User: The target is the xanthine dehydrogenase accessory protein XdhC from Verrucomicrobiales, possibly one domain of it: MNPWQEITRCMEIGTELVVVTVAAARGSVPGETGAKMLVSREGLLSGTVGGGRIEARALEEAGQLLDSSEATRLHCWNLQQDIGMTCGGEMTLLFERIAAKPPWHIAIFGAGHIVQALVPVLASLSCQIDVVDTRRDWLQRLPSSANITTHHLATFEAGASLLNECSFVLSITKGHGSDVPVLREVLTLFPGIPFLGVIGSASKRAALLRDLREAGINESLLEKITCPLGLPIGDNDPHEIAISVAAQLLERRDRR

The starting design is a 64-residue minibinder: MTFATEEDRAFYERARRRHKEYVGDDPALDAQFDAFMAGLLANPDLNTDEKRKDAVRDYLLQYI

Here is the predicted structure of the unmutated complex.
């Protein structure tokens, strides 16, 4: 495994790690200068700094760094004197803690006119975007970007499998018939979801909430639903709606 | 279509442009929209810009 690929993977999924690098070596040592070992809270992920007692000591030190607020540590160890190995060399190890920070995840159910305007705005932000629709041609009209993934699914609510407990969820489908199953599935799986919004109008809000009550959603969960989606600014231009939604998402993110 | 005020005409023209963005040029859908707008502008309960914009939003969502 390429250590850079593993580091990248850990950062993408939010796994905190310590990267241990052999920064220098003098004399007879078991590890090569530049070698890397990756350590998580569950132990060694990959790599080596030479095995044996030096590696056991490096694992212990990495564990201590994970429990601290420090970003780095540098140790110069004499293998015989400090570690108790039979080789008499010296190794300098750099320990770097990479803090876990999950990406801001935005999941959009629907790819119609409003979403066509919204996704380009969101794609310019530091976030990961999943878009779900039952219509492939609408998904294909969305821009290509490293932070956008599209999903052609048989039903909108099947996209709930893409979510995590920190996701911001937008239901922007063709109506109550498809929005209600999405909202119900999301609230069932993630009752603590940080944001759940649905496209609509003020006049349609009551009908939506009634439909969700009839589907078994309790009042404490209904309070989590933002309807209508977006700040009360602009007119009914899809691009102005997109701006009002993007602004609302930033506001809700920053309340944390 | 005739308007009681210039404010009503201006609101209709903005809403008409938005309708065109969702549905394009379609004479049957245009006639349906004009009937909806006539009812909206005549409705005494829809007496603010905010209420009127909300009603138009509700109408247009059938096309998203």
């Amino acid at each position: 495994m390429n250590p850079w690929q593993e580091i990248t993977r850990c950062m993408e999924i939010g796994t905190e790690l310590v990267v241990v690098t052999v920064a220098a070596a003098r004399g007879s040592v078991p590890g090569e200068t530049g070698a890397k070992m990756l350590v998580s809270r569950e132990g060694l992920l990959s790599g080596t700094v030479g095995g044996g007692r030096i590696e056991a000591r490096a694992l212990e030190e990495a564990g201590q760094l994970l429990d601290s607020s420090e970003a780095t540590r540098l140790h110069c160890w004499n293998l015989q004197q400090d570690i108790g190995m039979t080789c008499g060399g010296e190794m300098t190890l750099l320990f770097e803690r990479i803090a876990a920070k999950p990406p801001w995840h935005i999941a959009i159910f629907g790819a119609g006119h409003i979403v066509q305007a919204l996704v380009p705005v969101l794609a310019s932000l530091s976030c990961q975007i999943d878009v779900v629709d039952t219509r492939r041609d609408w998904l294909q009209r969305l821009p290509s970007s490293a932070n956008i993934t599209t999903h052609h699914l048989a039903t909108f609510e099947a996209g709930a499998s893409l979510l995590n407990e920190c996701s911001f969820v937008l239901s922007i489908t063709k109506g109550h018939g498809s929005d209600v199953p999405v909202l119900r599935e999301v609230l069932t799986l993630f009752p603590g979801i940080p944001f759940l919004g649905v496209i609509g109008s003020a006049s349609k809000r009551a009908a939506l909430l009634r439909d969700l009550r009839e589907a078994g959603i309790n009042e404490s969960l209904l309070e989590k639903i933002t309807c209508p989606l977006g700040l009360p600014i602009g007119d009914n231009d899809p691009h102005e709606i997109a701006i009002s939604v993007a602004a609302q998402l930033l506001e809700r993110r920053d309340r944390r | 279509m005739t308007f009681a005020t210039e404010e009503d005409r201006a609101f209709y023209e903005r809403a008409r442009r938005r309708h065109k963005e969702y549905v394009g040029d379609d004479p049957a859908l245009d006639a349906q929209f004009d009937a909806f707008m006539a009812g909206l502008l005549a409705n005494p309960d829809l007496n603010t810009d905010e209420k009127r914009k909300d009603a138009v939003r509700d109408y247009l969502l059938q096309y998203i």

How does it sit on the target?

Model: The binder's first helix sets Arg18, Glu21 and Tyr22 beside target residues 235 to 238. Its third helix lays Asp54, Arg57, Asp58 and Leu61 along target residues 200 to 204, and its last residue, Ile64, reaches the target's Ile114. These structures and all effects on binding are computed predictions, not measurements.

User: Each swap alters the template, the best binder so far. Tyr63, in the third helix, only grazes target His113. Is predicted binding preserved, improved or reduced following Tyr63→Leu?

Model: Reduced. The mutant cannot be placed reliably, and so faint a contact does not explain why.

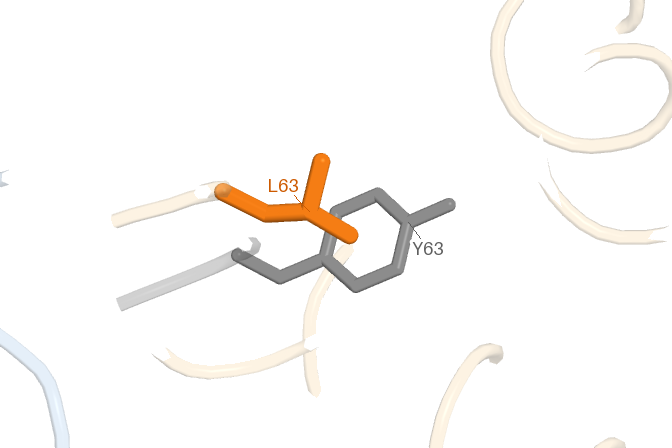
Tyr63→Leu is shown with the old side chain gray and the new one orange; target residues, blue elsewhere, are too distant to appear. Throughout, dashed lines are the polar contacts of just the one model drawn; the text counts only contacts that most of the models share.

User: Asp54 hydrogen-bonds to the target backbone at Ala202 and Ser203, and Arg57 does so at Gly200 and Leu229. With Asp54→Thr and Arg57→Met, is the binder expected to hold on as well as before?

Model: No, less well, and its position is uncertain. Methionine cannot donate arginine's hydrogen bonds, a plausible cost, though either swap could be responsible.

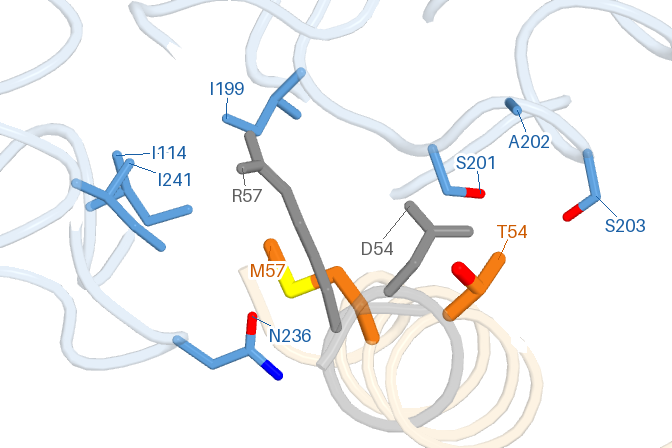
Asp54→Thr and Arg57→Met appear with target Ser201, Ala202, Ser203 and Asn236.

User: Asp58, one turn beyond Asp54, hydrogen-bonds to target Ser201 and forms a salt bridge with Lys204. Does Asp54→Gly with Asp58→Leu enhance predicted affinity over the template?

Model: No, it is diminished, and no dependable pose emerges. Both carboxylates facing this polar stretch are gone, and glycine may also loosen the helix.

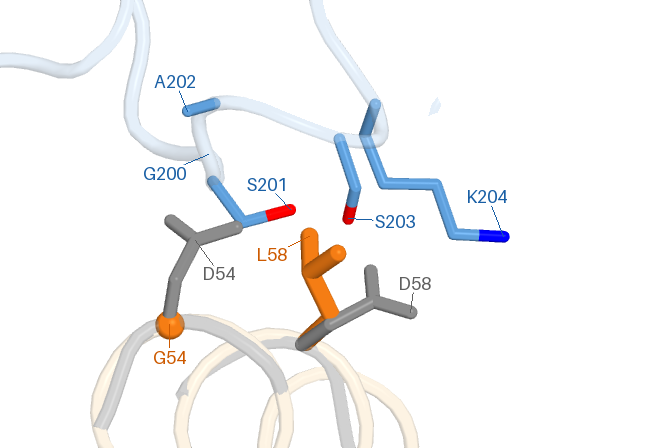
Asp54→Gly and Asp58→Leu are laid onto the template's pose beside target residues Gly200 to Lys204.

User: Glu21, in the first helix, lies near the target's similarly charged Asp237. Is the Glu21→Ser mutant predicted to bind less or more avidly?

Model: Far more avidly, and it becomes the template. Ser21 hydrogen-bonds to target Asp237 and rests against Pro238. Elsewhere, Arg18 gains a salt bridge to target Glu240, while Asp54 and Ile64 gain hydrogen bonds to target Ser203 and His113, respectively. Relief of charge repulsion is the likely reason.

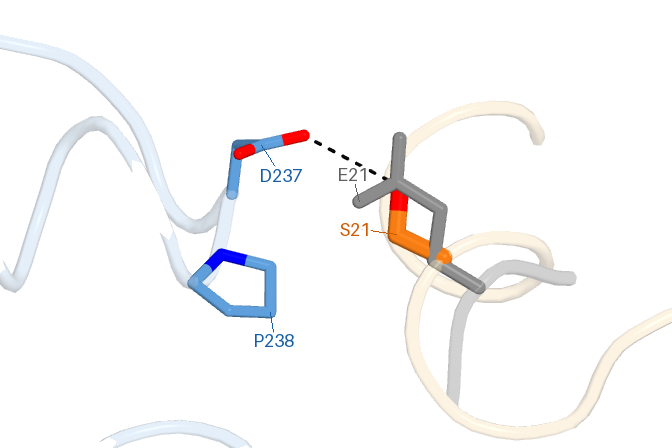
Glu21→Ser is shown with target Asp237 and Pro238.

User: Besides bonding to the target backbone, Arg57 now touches target Ser201 and Asn236. Categorise the prediction for Arg57→Thr: affinity-enhancing, affinity-reducing or affinity-neutral.

Model: Strongly affinity-reducing, with no trustworthy placement. Threonine is probably too short to reach the groups that arginine engages.

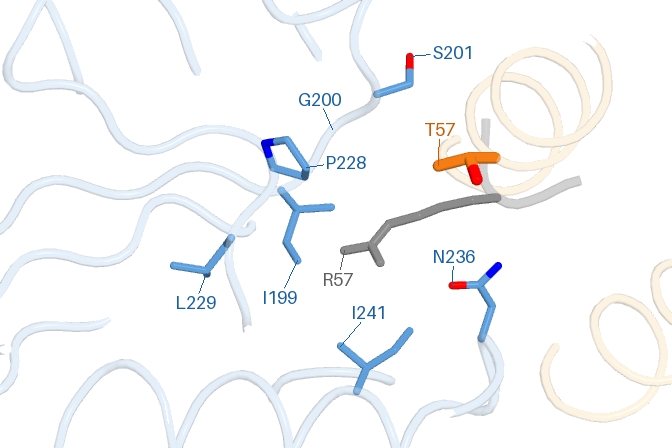
Arg57→Thr appears with target Gly200, Ser201, Leu229 and Asn236.

User: Tyr22 lies against target His113 and Pro238 and bonds to the Asn236 backbone, while Asp58 pairs with target Lys204. Is modelled binding preserved, improved or reduced following Tyr22→Phe and Asp58→Asn?

Model: Reduced. Phe22 keeps the ring contacts and adds target Ile114, but loses the bond to Asn236. Asn58 bonds to target Ser201 and Ser203 but forms no salt bridge. Either loss could contribute.

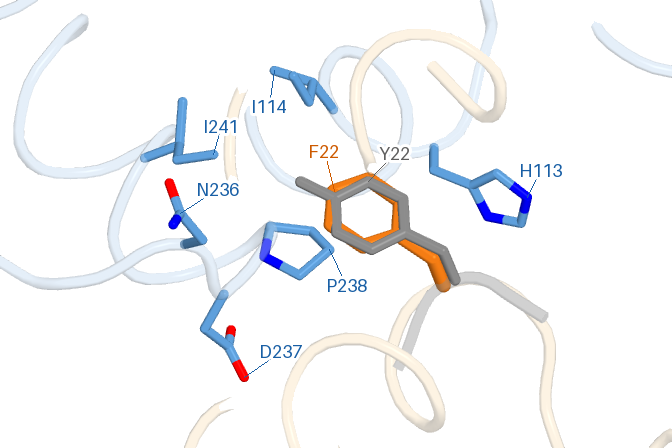
Tyr22→Phe is shown among target His113, Ile114, Asn236 and Pro238.

User: Val56, in the third helix, just brushes target Asn236. With Val56→Asn, plus Asp58→Thr at the salt bridge, is the binder predicted to hold on as well as before?

Model: Yes, about as well, so the template stays. Asn56 hydrogen-bonds to target Asn236, and Thr58 to target Ser201 and Ser203. The salt bridge seems dispensable here, although the new bonds may be compensating for it.

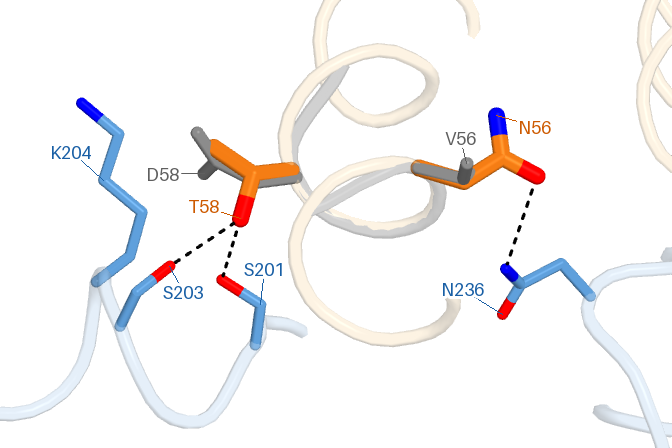
Val56→Asn and Asp58→Thr appear with target Ser201, Ser203, Lys204 and Asn236.

User: The terminal Ile64 nestles against target Ile114, Thr173 and Ile199. Does Ile64→Tyr enhance computed affinity?

Model: No, it is comparable, and the swap is not kept. Tyr64 retains the backbone bond to target His113 and trades Thr173 for Ile241, apparently exchanging one contact for another of similar worth.

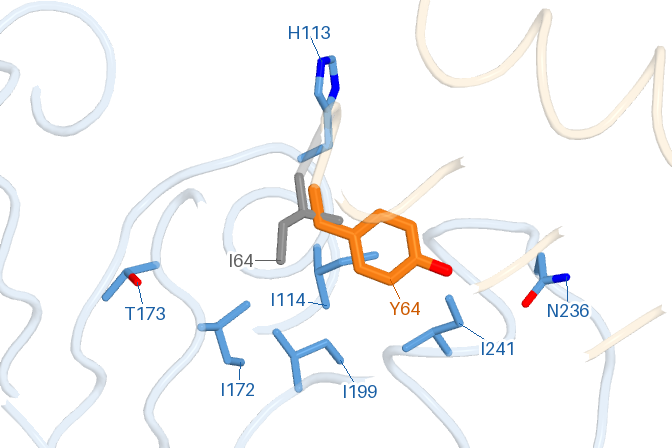
Ile64→Tyr is shown with target Ile114, Thr173, Ile199 and Ile241.

User: Tyr22 spans target His113, Asn236 and Pro238. Is the Tyr22→Asn mutant expected to bind less or more avidly?

Model: Far less avidly, with no settled pose. A small amide probably cannot fill the space the ring occupies.

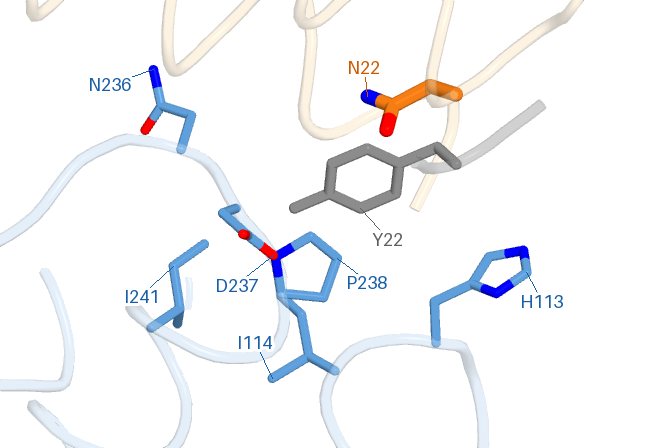
Tyr22→Asn appears among target His113, Asn236 and Pro238.

User: Arg57 reaches the target backbone at Gly200 and Leu229. Categorise Arg57→Gln: is it predicted to be affinity-enhancing, affinity-reducing or affinity-neutral?

Model: Strongly affinity-reducing, and the binder's placement is unreliable. Glutamine can donate hydrogen bonds, so polarity alone seems insufficient without arginine's length or charge.

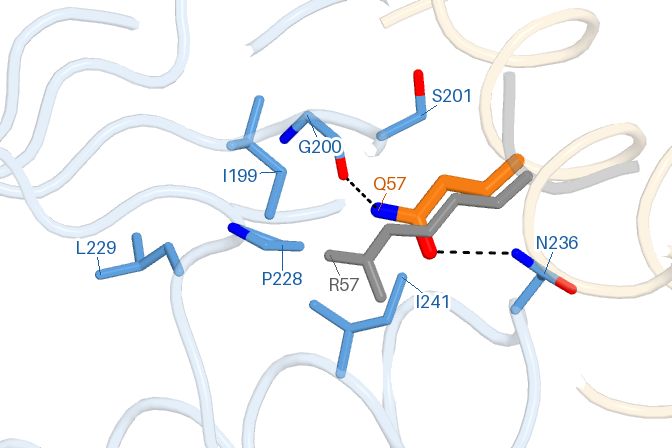
Arg57→Gln is shown with target Gly200, Leu229 and Asn236.

User: Leu61, late in the third helix, covers target Gly200, and Ile64 touches target Ile114, Thr173 and Ile199. Is predicted binding preserved, improved or reduced following Leu61→Thr and Ile64→Gln?

Model: Greatly reduced. Gln64 bonds to the target backbone at His113 and Ile114, but Thr61 only skims target Thr173 and Lys174. Farther away, Ser21 loses its contacts and Arg18 its bridge to target Glu240. Lost nonpolar packing may outweigh the new bonds, though neither swap is isolated.

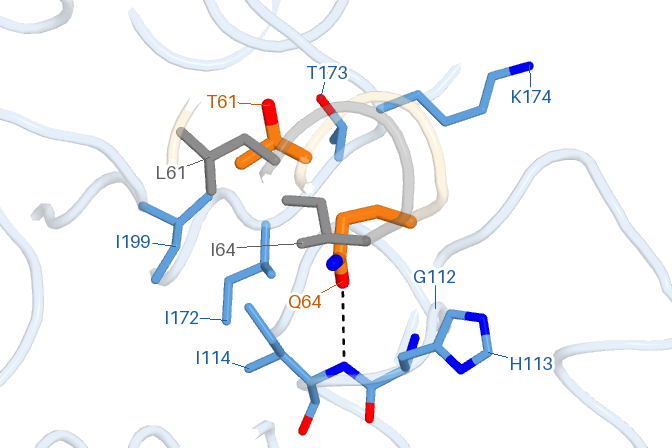
Leu61→Thr and Ile64→Gln appear with target His113, Ile114, Thr173 and Lys174.

User: Tyr22→Met replaces the ring against target His113 and Pro238 with a flexible nonpolar chain. Is this mutant expected to hold on as well as the template?

Model: No, far less well, and no reliable pose is found. Hydrophobicity alone appears inadequate, suggesting that the flat ring matters.

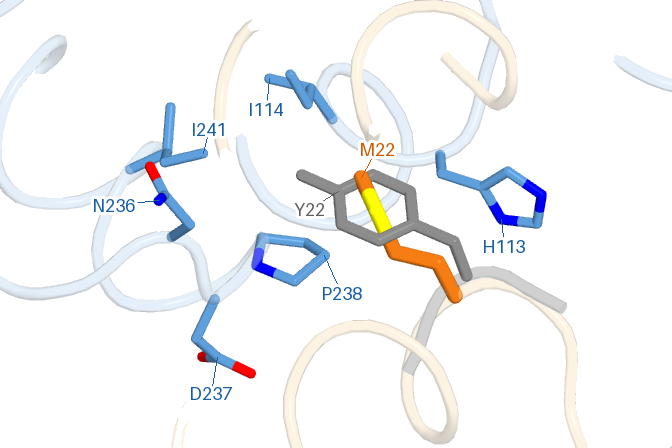
Tyr22→Met is shown beside target His113, Ile114 and Pro238.

User: Tyr22→Trp puts a larger ring among those same neighbours. Does it enhance predicted affinity?

Model: Yes, and this mutant becomes the template. Trp22 keeps tyrosine's contacts, including the bond to the target's Asn236 backbone, and adds Ile114. The backbone of binder Tyr63 takes over from Ile64 in bonding to target His113. The indole probably suits this site by combining a broader surface with a hydrogen-bond donor.

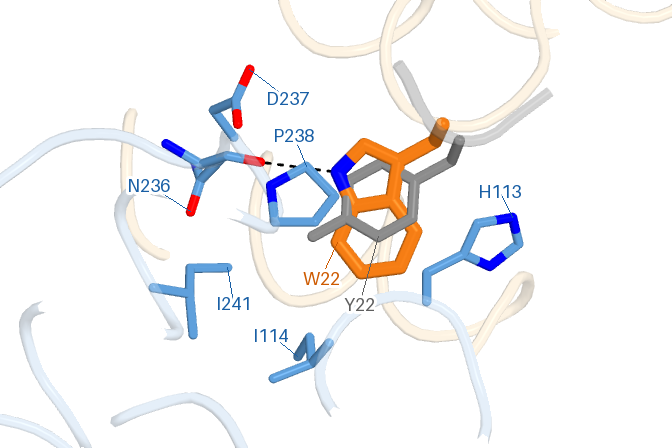
Tyr22→Trp appears with target His113, Ile114, Asn236 and Pro238.

User: Asp54 touches target Ser201 and hydrogen-bonds to Ala202 and Ser203. Is the Asp54→Phe mutant modelled as binding less or more avidly than the new template?

Model: Less avidly. Phe54 leans on target Ser201 and Pro228 but makes none of those bonds. Arg57 trades its bond to target Gly200 for one to Asn236, and Arg18 replaces Ser21 as the partner of target Asp237. The ring's packing may not repay the lost hydrogen bonds.

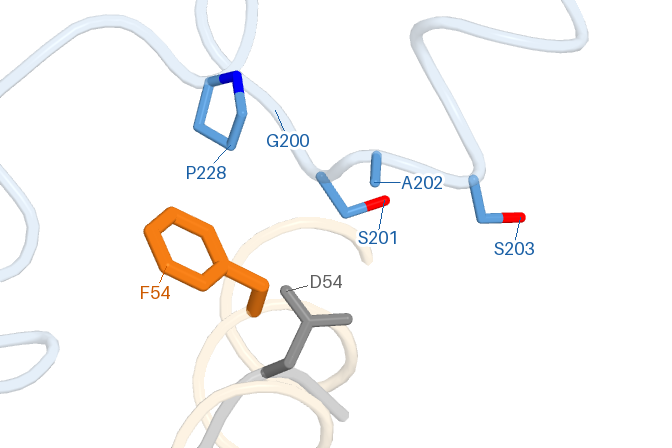
Asp54→Phe is shown with target Ser201, Ala202, Ser203 and Pro228.

User: The template retains Asp54 on that loop, and its Ile64 now touches target Ile172, Lys174 and Ile199. Categorise the prediction for Asp54→Tyr with Ile64→Asn: affinity-enhancing, affinity-reducing or affinity-neutral.

Model: Strongly affinity-enhancing, and both swaps are kept. Tyr54 rests on target Ser201 and Pro228. Asn64 touches target Gly112, hydrogen-bonds to the backbone of His113, Ile114, Ile172 and Thr173, and bonds through its own backbone to target Arg135. Since Phe54 makes the same contacts as Tyr54, with similar shifts elsewhere, the asparagine's network is a plausible explanation, but neither swap is tested alone.

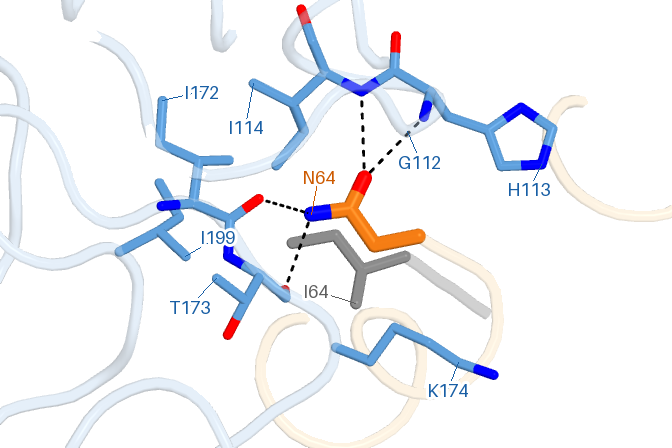
Ile64→Asn appears with target Gly112, His113, Ile114, Ile172 and Thr173.

User: Which design ranks best overall?

Model: The one carrying Glu21→Ser, Tyr22→Trp, Asp54→Tyr and Ile64→Asn, which has a confidently modelled interface and is predicted to bind far better than the start: MTFATEEDRAFYERARRRHKSWVGDDPALDAQFDAFMAGLLANPDLNTDEKRKYAVRDYLLQYN

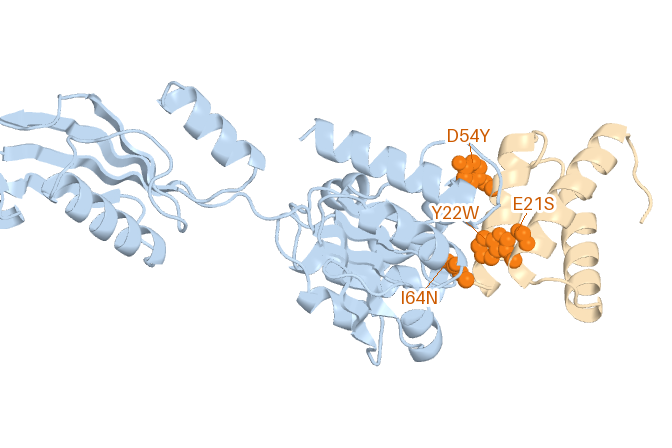
The whole complex shows the target in pale blue and the binder in pale orange, with side chains that differ from the start as orange spheres.

User: What does this target want from a binder?

Model: On the binder's first helix, the predictions favor a large aromatic hydrogen-bond donor at position 22, with tryptophan ahead of tyrosine. Near the target's acidic Asp235 and Asp237, they favor a small neutral residue such as Ser21, alongside the salt-bridging Arg18.

On the third helix, they favor keeping Arg57, and they favor Tyr54 when paired with a terminal Asn64, whose short amide bonds to the target backbone. Keeping the nonpolar Leu61 and a polar residue at 58 looks sensible, though that evidence comes only from double mutants.

They disfavor glutamate at 21, asparagine or methionine at 22, shorter neutral side chains at 57, leucine at 63, and phenylalanine on its own at 54.